# Minibinder variants against FliT

The target is the flagellar protein FliT from Spongiibacter.

Target sequence: MAVPADIGALRAAELLSPRQQQLRELLLMTEEIGSLAEQGEWNEALSRQRDRRLAMEAFFAQACSAEESELVAQVIQHILTIDDRVSTALANKRNTLSHKQLEHRRKAQNVGRYLSNC

Starting binder: EEEEEEEEESEEERKAKRKFFKLLRKLAKAPKSGKISFSAALRILVKEARGLSFTAFLRFLYSFLRAAS

Predicted structure:
Amino acid sequence: MAVPADIGALRAAELLSPRQQQLRELLLMTEEIGSLAEQGEWNEALSRQRDRRLAMEAFFAQACSAEESELVAQVIQHILTIDDRVSTALANKRNTLSHKQLEHRRKAQNVGRYLSNC
Amino acid sequence: EEEEEEEEESEEERKAKRKFFKLLRKLAKAPKSGKISFSAALRILVKEARGLSFTAFLRFLYSFLRAAS
Repeated sequence: MAVPADIGALRAAELLSPRQQQLRELLLMTEEIGSLAEQGEWNEALSRQRDRRLAMEAFFAQACSAEESELVAQVIQHILTIDDRVSTALANKRNTLSHKQLEHRRKAQNVGRYLSNC
Repeated sequence: EEEEEEEEESEEERKAKRKFFKLLRKLAKAPKSGKISFSAALRILVKEARGLSFTAFLRFLYSFLRAAS
């Protein structure tokens, strides 16, 4: 079974060895974790992070050949990129929500002041 | 003001990362010397990295794979 040359080939392959299937699953889990987090499904996202950590450790508990090392490196880099992108997006969304919460609080305070002067 | 929130925990992590980086360099060179196989060196790295955050774990794995390739 030929080792896929890059992430695109790994995703598109119709036939993978069991080990290559494990590697593709790590990519898919990473994308799922990001999607769950962006949807606010925090408990599920955290549960899948734990599953992903275990799956990654299981992958490296088996012998890793030099022939697959380039693909493995590309997968790891891709996972790091996805995780960083998702974390940045969530931080920006939290900042936006914090501004909206402050605005709602200010509106309630101003209405209260107006009614007190009636 | 106060910086205790960036505290000694950062220093402990920094010290652990330096120790781990030294191990990484030795393990990346070991297959070339013929003392151990690539797979054996990687397994040692993974075992020693178990206490790290997932991000740190992956960053060290990536560095090893690049250095040994």

All structures and binding outcomes here are computed predictions, not measurements.

## The contact face of binder helices 3 and 4

The first variant is L42F/F57N/R59L. In the starting binder, the first incumbent, Leu42 rests against the target's Phe60 and Cys64, Phe57 against its Arg53 and Met56, and Arg59 against its Leu80. The model expects binding to fall sharply. It cannot place the variant reliably, so the new contacts are unknown. Crowding at 42 or a polar amide replacing the ring at 57 could be responsible.

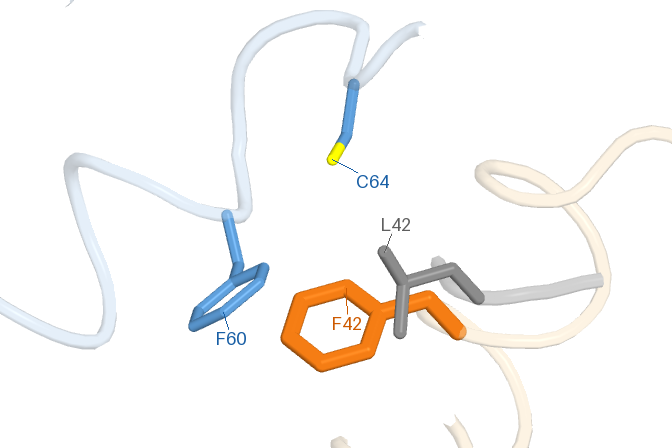
L42F laid onto the earlier pose beside target Phe60 and Cys64, with the old side chain gray, the new one orange and target residues blue. The close-ups each come from a single predicted structure, whose polar contacts are dashed; only those that persist from model to model count as bonds in the text.

Next is F54W/R59D/L65I. Binder Phe54 lies against the target's Arg52, Arg53 and Met56, Arg59 meets its Leu80, and Leu65 covers its Val72 and Ala73. It would seem that these changes leave predicted affinity far lower. No dependable binding arrangement emerges. A larger ring, a charge reversal and a β-branched residue in a helix arrive together, so none can be singled out.

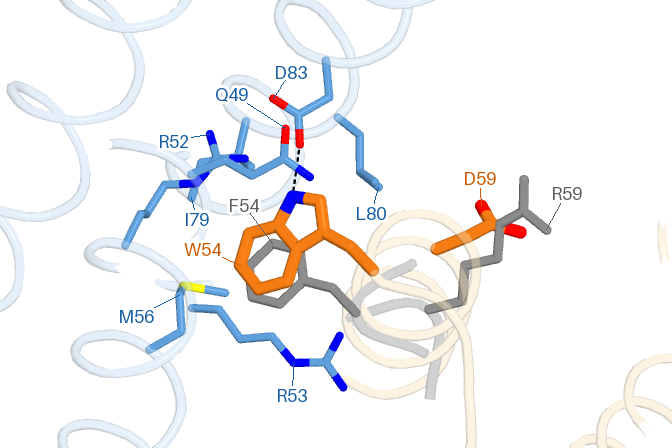
F54W and R59D, with target residues including Arg52, Arg53, Met56 and Leu80.

S53A/F54I/L58M changes binder Ser53, which grazes the target's Arg53, along with Phe54 and Leu58, the latter nestled among the target's Met56, Ile76, Ile79 and Leu80. The binder is predicted to show a large loss in affinity relative to the incumbent. Its placement is again uncertain. Reshaping two neighboring hydrophobic side chains may spoil their shared fit around target Met56.

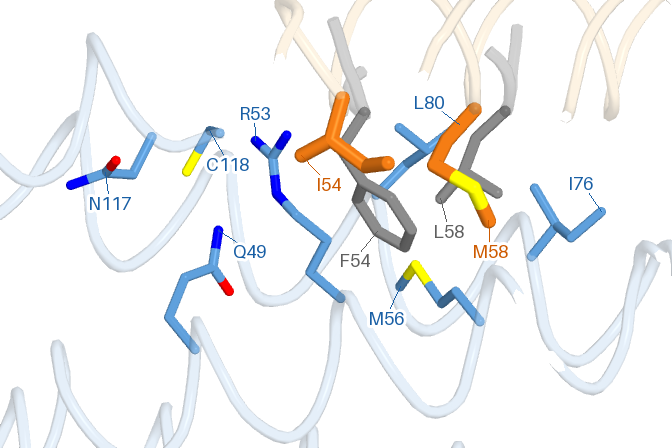
F54I and L58M, with target residues including Arg53, Met56, Ile76 and Leu80.

R50M replaces binder Arg50, at the end of helix 3, whose backbone hydrogen-bonds to the target's Arg53. Under this change, the modelled interface becomes weaker. Met50 keeps the bond, as a backbone interaction allows, and adds contact with target Glu57. These contacts do not explain the decline.

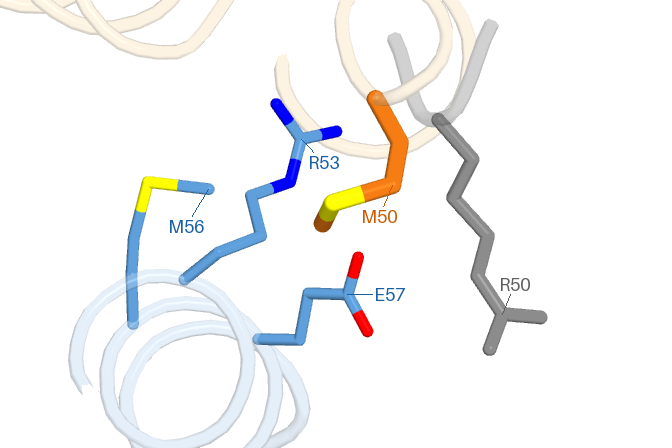
R50M beside target Arg53, Met56 and Glu57.

L61I alters binder Leu61, which sits against the target's Phe60 and Ile76. Of the incumbent and this variant, the better predicted binder is the variant. Ile61 keeps both partners. Nearby, binder Phe57 trades target Met56 for target Phe60, and binder Tyr62 gains a hydrogen bond to target Gln77. Isoleucine branches closer to the backbone, which may let helix 4 settle more snugly on this nonpolar patch. L61I is carried forward in the new incumbent.

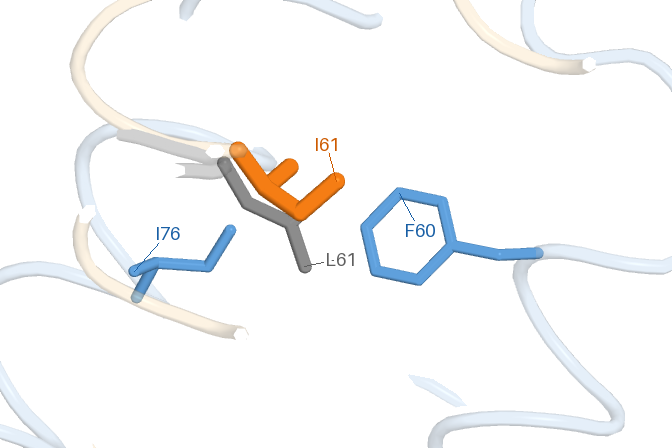
L61I beside target Phe60 and Ile76.

## The start of helix 4, helix 3 and the scaffold

F54M removes the binder ring that lies against the target's Arg52, Arg53 and Met56. For this change, the model expects binding to fall. Met54 still reaches target Arg53 and Met56 but not Arg52, and a hydrogen bond from binder Arg43 to the backbone of target Ala61 disappears. A flexible chain probably covers the flanks of the arginines less well than a flat ring.

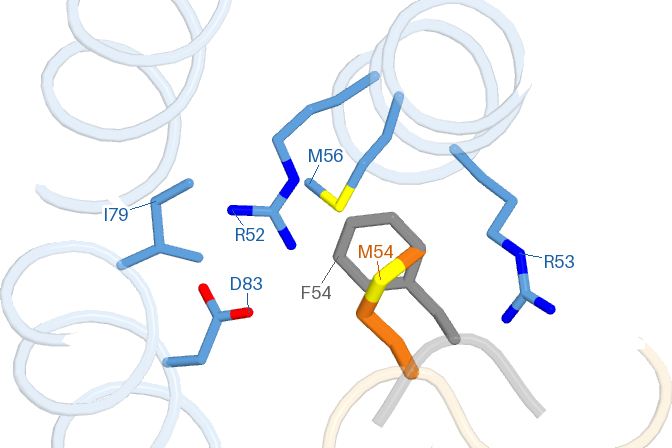
F54M, with target residues including Arg52, Arg53 and Met56.

In F38L/S39P/F57W, the binder gives up Phe38, which spans the target's Cys64, Ser65, Ala66 and Ser69; Ser39, which hydrogen-bonds to the backbone of target Cys64; and Phe57, now against target Phe60. Predicted affinity appears to end up far lower. Leu38 has no lasting hold on the target, Pro39 touches target Ala63 without the hydrogen bond, and Trp57 lies against target Met56 and Glu57 instead of Phe60. Any of these losses could contribute.

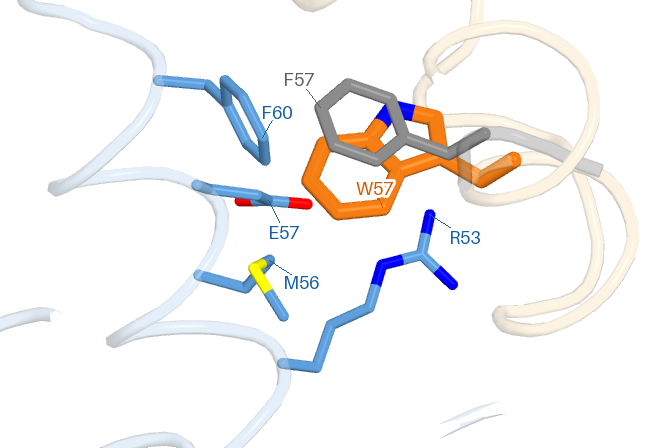
F57W beside target Arg53, Met56, Glu57 and Phe60.

L42A shortens binder Leu42, which contacts the target's Phe60 and Cys64. Afterward, the binder shows approximate parity with the incumbent in computed affinity. Ala42 only brushes target Cys64, and the hydrogen bonds from binder Arg43 and Tyr62 go. However, binder Phe54, Phe57 and Leu65 pick up target Ile79, Met56 and Ser69, respectively, which may compensate. The incumbent keeps Leu42.

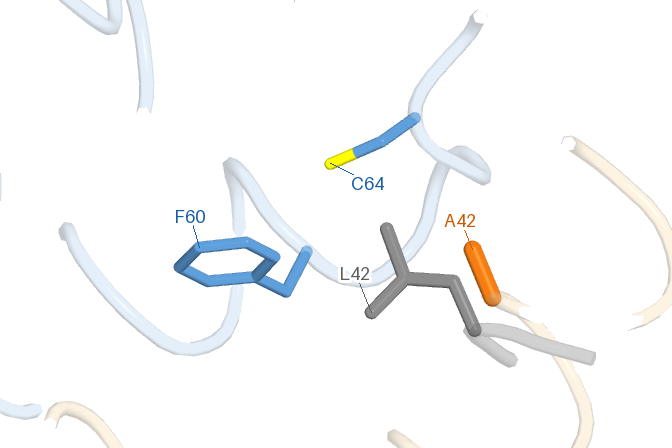
L42A beside target Phe60 and Cys64.

E11P changes binder Glu11 in helix 2, which has no persistent contact with the target. The interface is predicted to become neither stronger nor weaker. Pro11 also stays clear of the target, probably too far away to matter. The bond from binder Arg43 is lost again, apparently at little cost. The change is not kept.

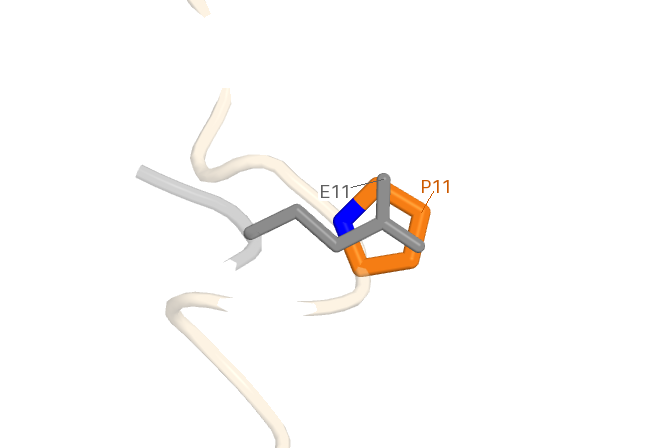
E11P, with no target residue near enough to be drawn.

F54E puts an acid in place of binder Phe54, against the target's Arg52, Arg53 and Met56. Of the two designs, the better predicted binder is the incumbent, by a wide margin. Glu54 forms a salt bridge with target Arg52 but loses the ring's packing. Binder Phe57 slips from target Phe60 to Met56, binder Ser39 gains contact with target Ala63, and the bond from binder Tyr62 to target Gln77 breaks. Despite the nearby positive charges, this spot seems to need nonpolar coverage more than a charge partner.

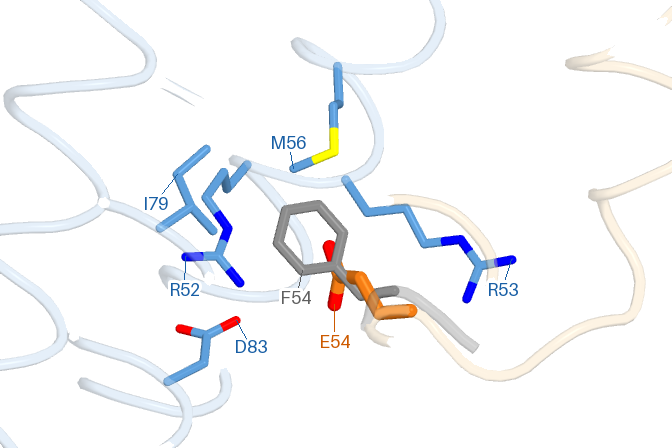
F54E, with target residues including Arg52, Arg53 and Met56.

## Along helix 4 and beside the target's loop

F38E/F57I/R66D changes binder Phe38, spread over the target from Cys64 to Ser69; Phe57, against target Phe60; and Arg66, salt-bridged to target Glu70. The model expects binding to drop steeply, and finds no trustworthy pose. Two aromatic rings vanish, and Asp66 might repel target Glu70, but these effects cannot be separated.

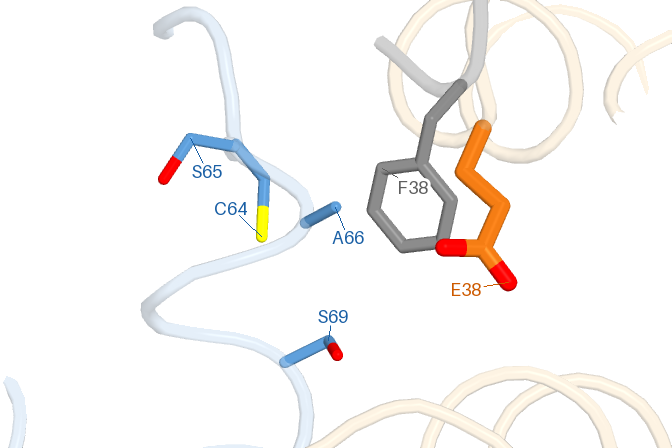
F38E laid onto the earlier pose beside target Cys64, Ser65, Ala66 and Ser69.

Y62L replaces binder Tyr62, which lies along the target's Ala73, Ile76 and Gln77 and hydrogen-bonds to that glutamine. It would seem to leave predicted affinity about where it was. Leu62 touches the same residues without the hydrogen bond, and the bond from binder Arg43 also drops out. Nonpolar contact seems sufficient here. The incumbent retains Tyr62.

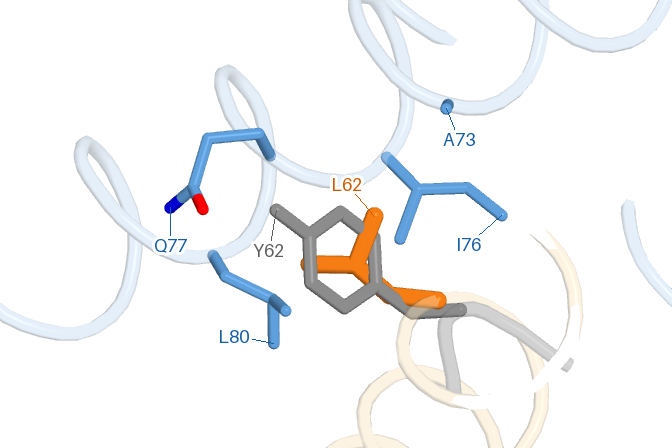
Y62L beside target Ala73, Ile76, Gln77 and Leu80.

Y62F removes only the hydroxyl through which the same tyrosine can bond to target Gln77. The binder is expected to show about the same affinity as the incumbent. Phe62 still covers target Ala73, Ile76 and Gln77, further suggesting that the hydrogen bond adds little. This variant is also set aside.

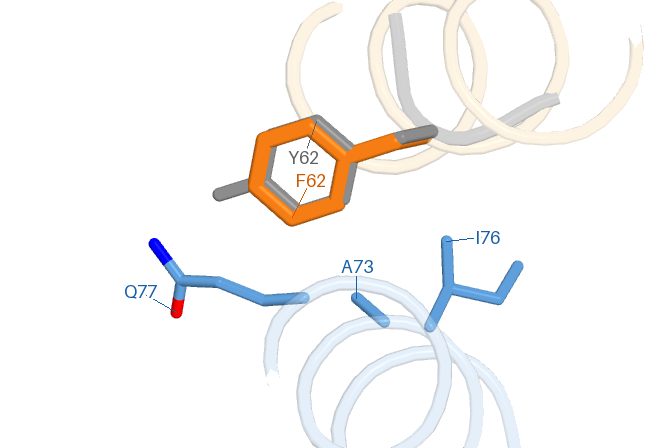
Y62F beside target Ala73, Ile76 and Gln77.

S39A/F54A/F57W changes binder Ser39, bonded to the backbone of target Cys64; Phe54, against target Arg52, Arg53 and Met56; and Phe57, against target Phe60. The modelled interface becomes much weaker. Ala39 merely touches target Ala63, Ala54 loses consistent contact, Trp57 again turns to target Met56 and Glu57, and binder Leu42 leaves target Phe60. Losing the ring at 54 fits the earlier single changes there, though the other two changes may share the cost.

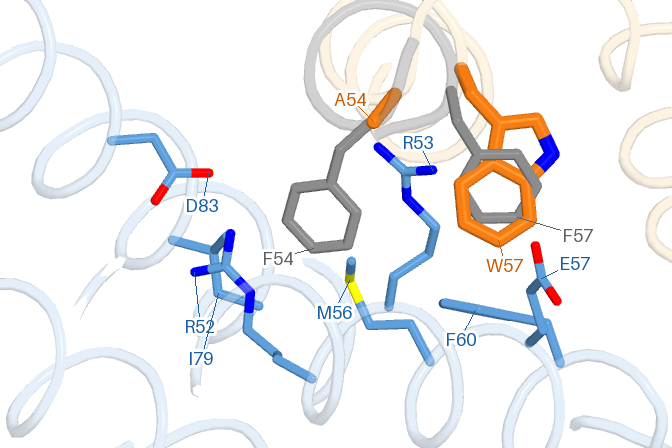
F57W and F54A, with target residues including Arg52, Arg53, Met56, Glu57 and Phe60.

I61N swaps binder Ile61, seated against the target's Phe60 and Ile76, for a polar residue of similar size. Of the two designs, the incumbent is by far the better predicted binder. The variant cannot be positioned with any certainty. An amide between these nonpolar side chains would probably shed water without finding replacement hydrogen bonds.

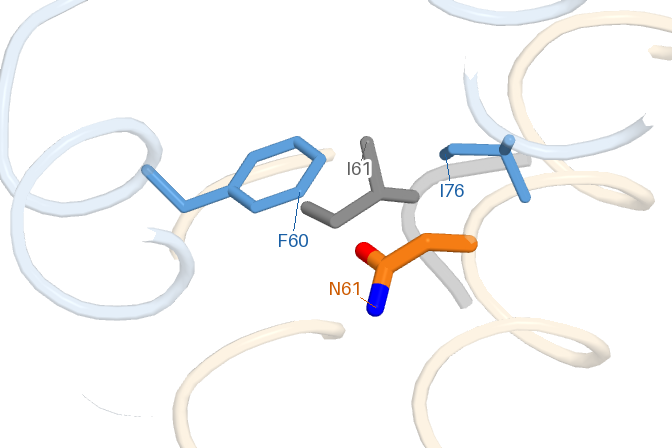
I61N beside target Phe60 and Ile76.

## The scaffold and the interface rim

E2D/A28I/Y62L combines changes at binder Glu2 and Ala28, neither in regular contact with the target, with replacement of Tyr62 along target Ala73, Ile76 and Gln77. The model expects binding to rise. Asp2 and Ile28 stay off the target, Leu62 keeps the tyrosine's neighbors without its hydrogen bond, and binder Arg66 exchanges its salt bridge with target Glu70 for a hydrogen bond to target Gln77. Y62L alone was neutral, so the gain may depend on the combination, perhaps through Ile28 steadying the fold; the contacts do not settle this. All three changes enter the new incumbent.

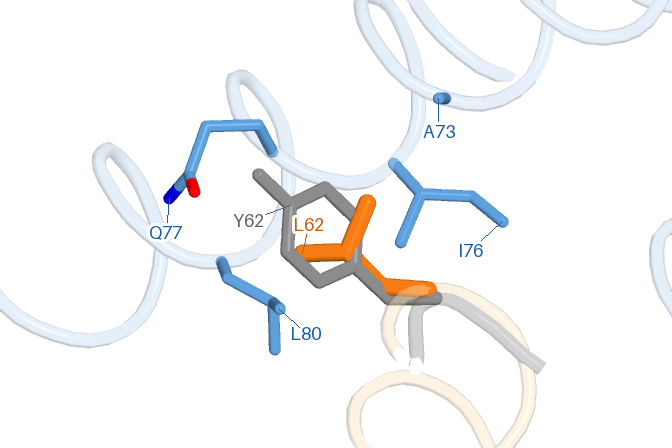
Y62L beside target Ala73, Ile76, Gln77 and Leu80.

L24A/K32R/F60I changes the binder's Leu24 and Lys32 in helix 2 and its own Phe60 in helix 4, none of which stays in touch with the target. It would seem that predicted affinity ends up lower. The replacements make no lasting target contacts either, so the interface offers no explanation. Smaller side chains at 24 and 60 may loosen the binder's core. The changes are dropped.

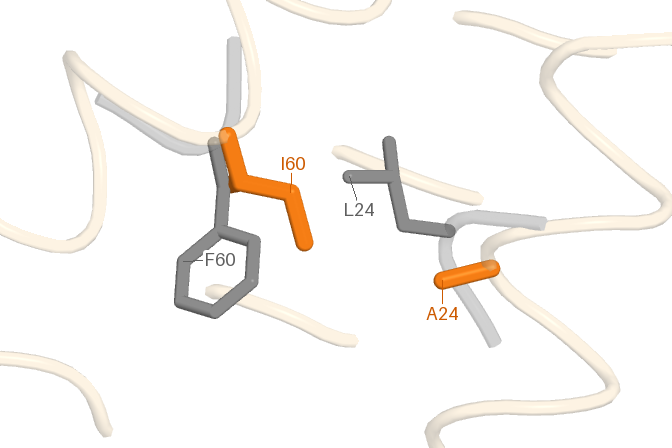
L24A and F60I in the binder, with no target residue near enough to be drawn.

R50M is now tested in the current incumbent, where the backbone of binder Arg50 still bonds to target Arg53. The binder shows roughly equal computed affinity to the incumbent. Met50 again keeps that bond and touches target Glu57, while binder Arg66 returns from target Gln77 to Glu70. The same change was unfavorable earlier, so its effect may depend on the surrounding sequence. Arg50 stays.

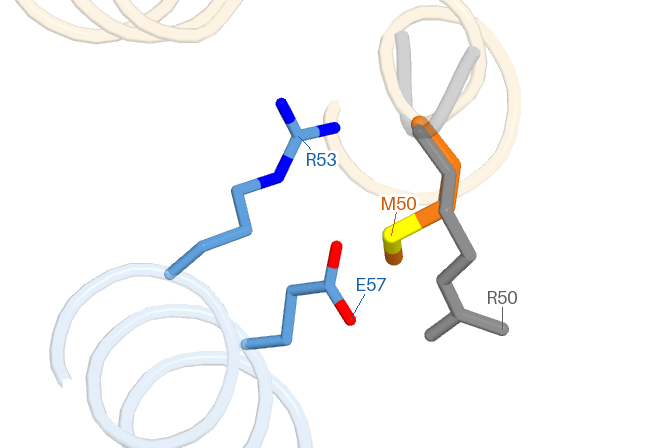
R50M beside target Arg53 and Glu57.

R59K replaces binder Arg59, which leans on the target's Leu80. The interface is predicted to become neither stronger nor weaker. Lys59 makes the same contact, probably because both residues offer a long aliphatic stem with a charged tip. The incumbent is unchanged.

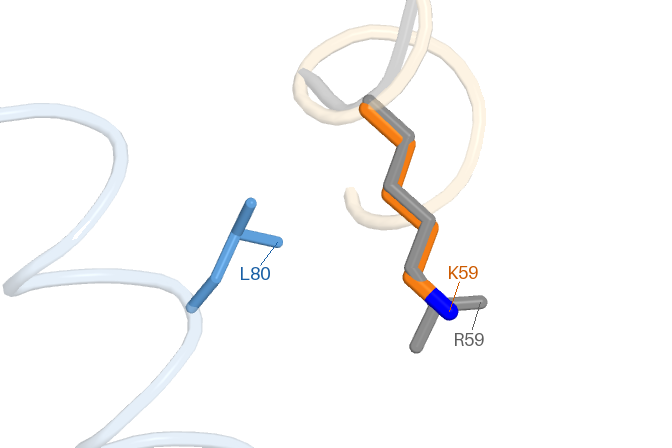
R59K beside target Leu80.

## What the target wants from a binder

The best design overall carries E2D/A28I/L61I/Y62L. It is predicted to bind far better than the starting binder, and its interface is modelled with confidence.

Final binder: EDEEEEEEESEEERKAKRKFFKLLRKLIKAPKSGKISFSAALRILVKEARGLSFTAFLRFILSFLRAAS

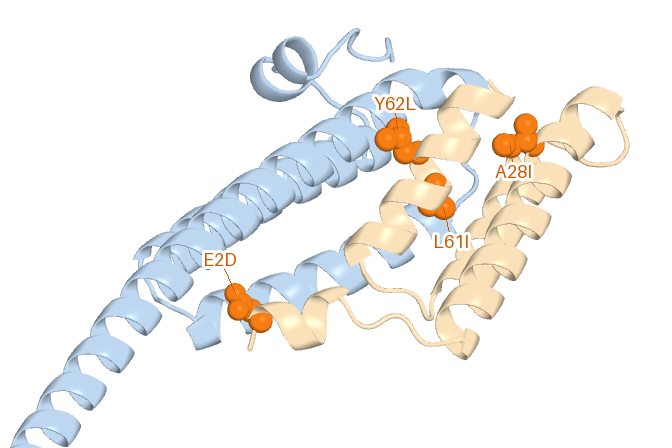
The final complex, with the target pale blue, the binder pale orange and side chains that differ from the start shown as orange spheres.

The predictions favor a hydrophobic face on binder helix 4, laid across the target's Met56, Phe60, Val72, Ala73, Ile76, Ile79 and Leu80. The clearest preferences are phenylalanine at binder position 54, against the target's Arg52, Arg53 and Met56, and isoleucine at 61, against its Phe60 and Ile76. Binder Phe57, Leu58 and Leu65 complete this face, while Phe38 and Ser39 hold the target's loop around Cys64 and Ser65. Those five were changed only in combinations, all unfavorable, so keeping them is prudent although their individual worth is unproven.

Other binder positions look more tolerant. Position 62 accepts leucine, phenylalanine or tyrosine, 59 accepts arginine or lysine, and 42 can shrink to alanine. Position 50 bonds to the target through its backbone, though methionine there brings no predicted gain.

The predictions argue against an acid or a flexible chain at 54, even when a salt bridge results, and against a polar amide at 61. They also suggest caution in trimming hydrophobic residues away from the interface, which may support the helices that meet the target.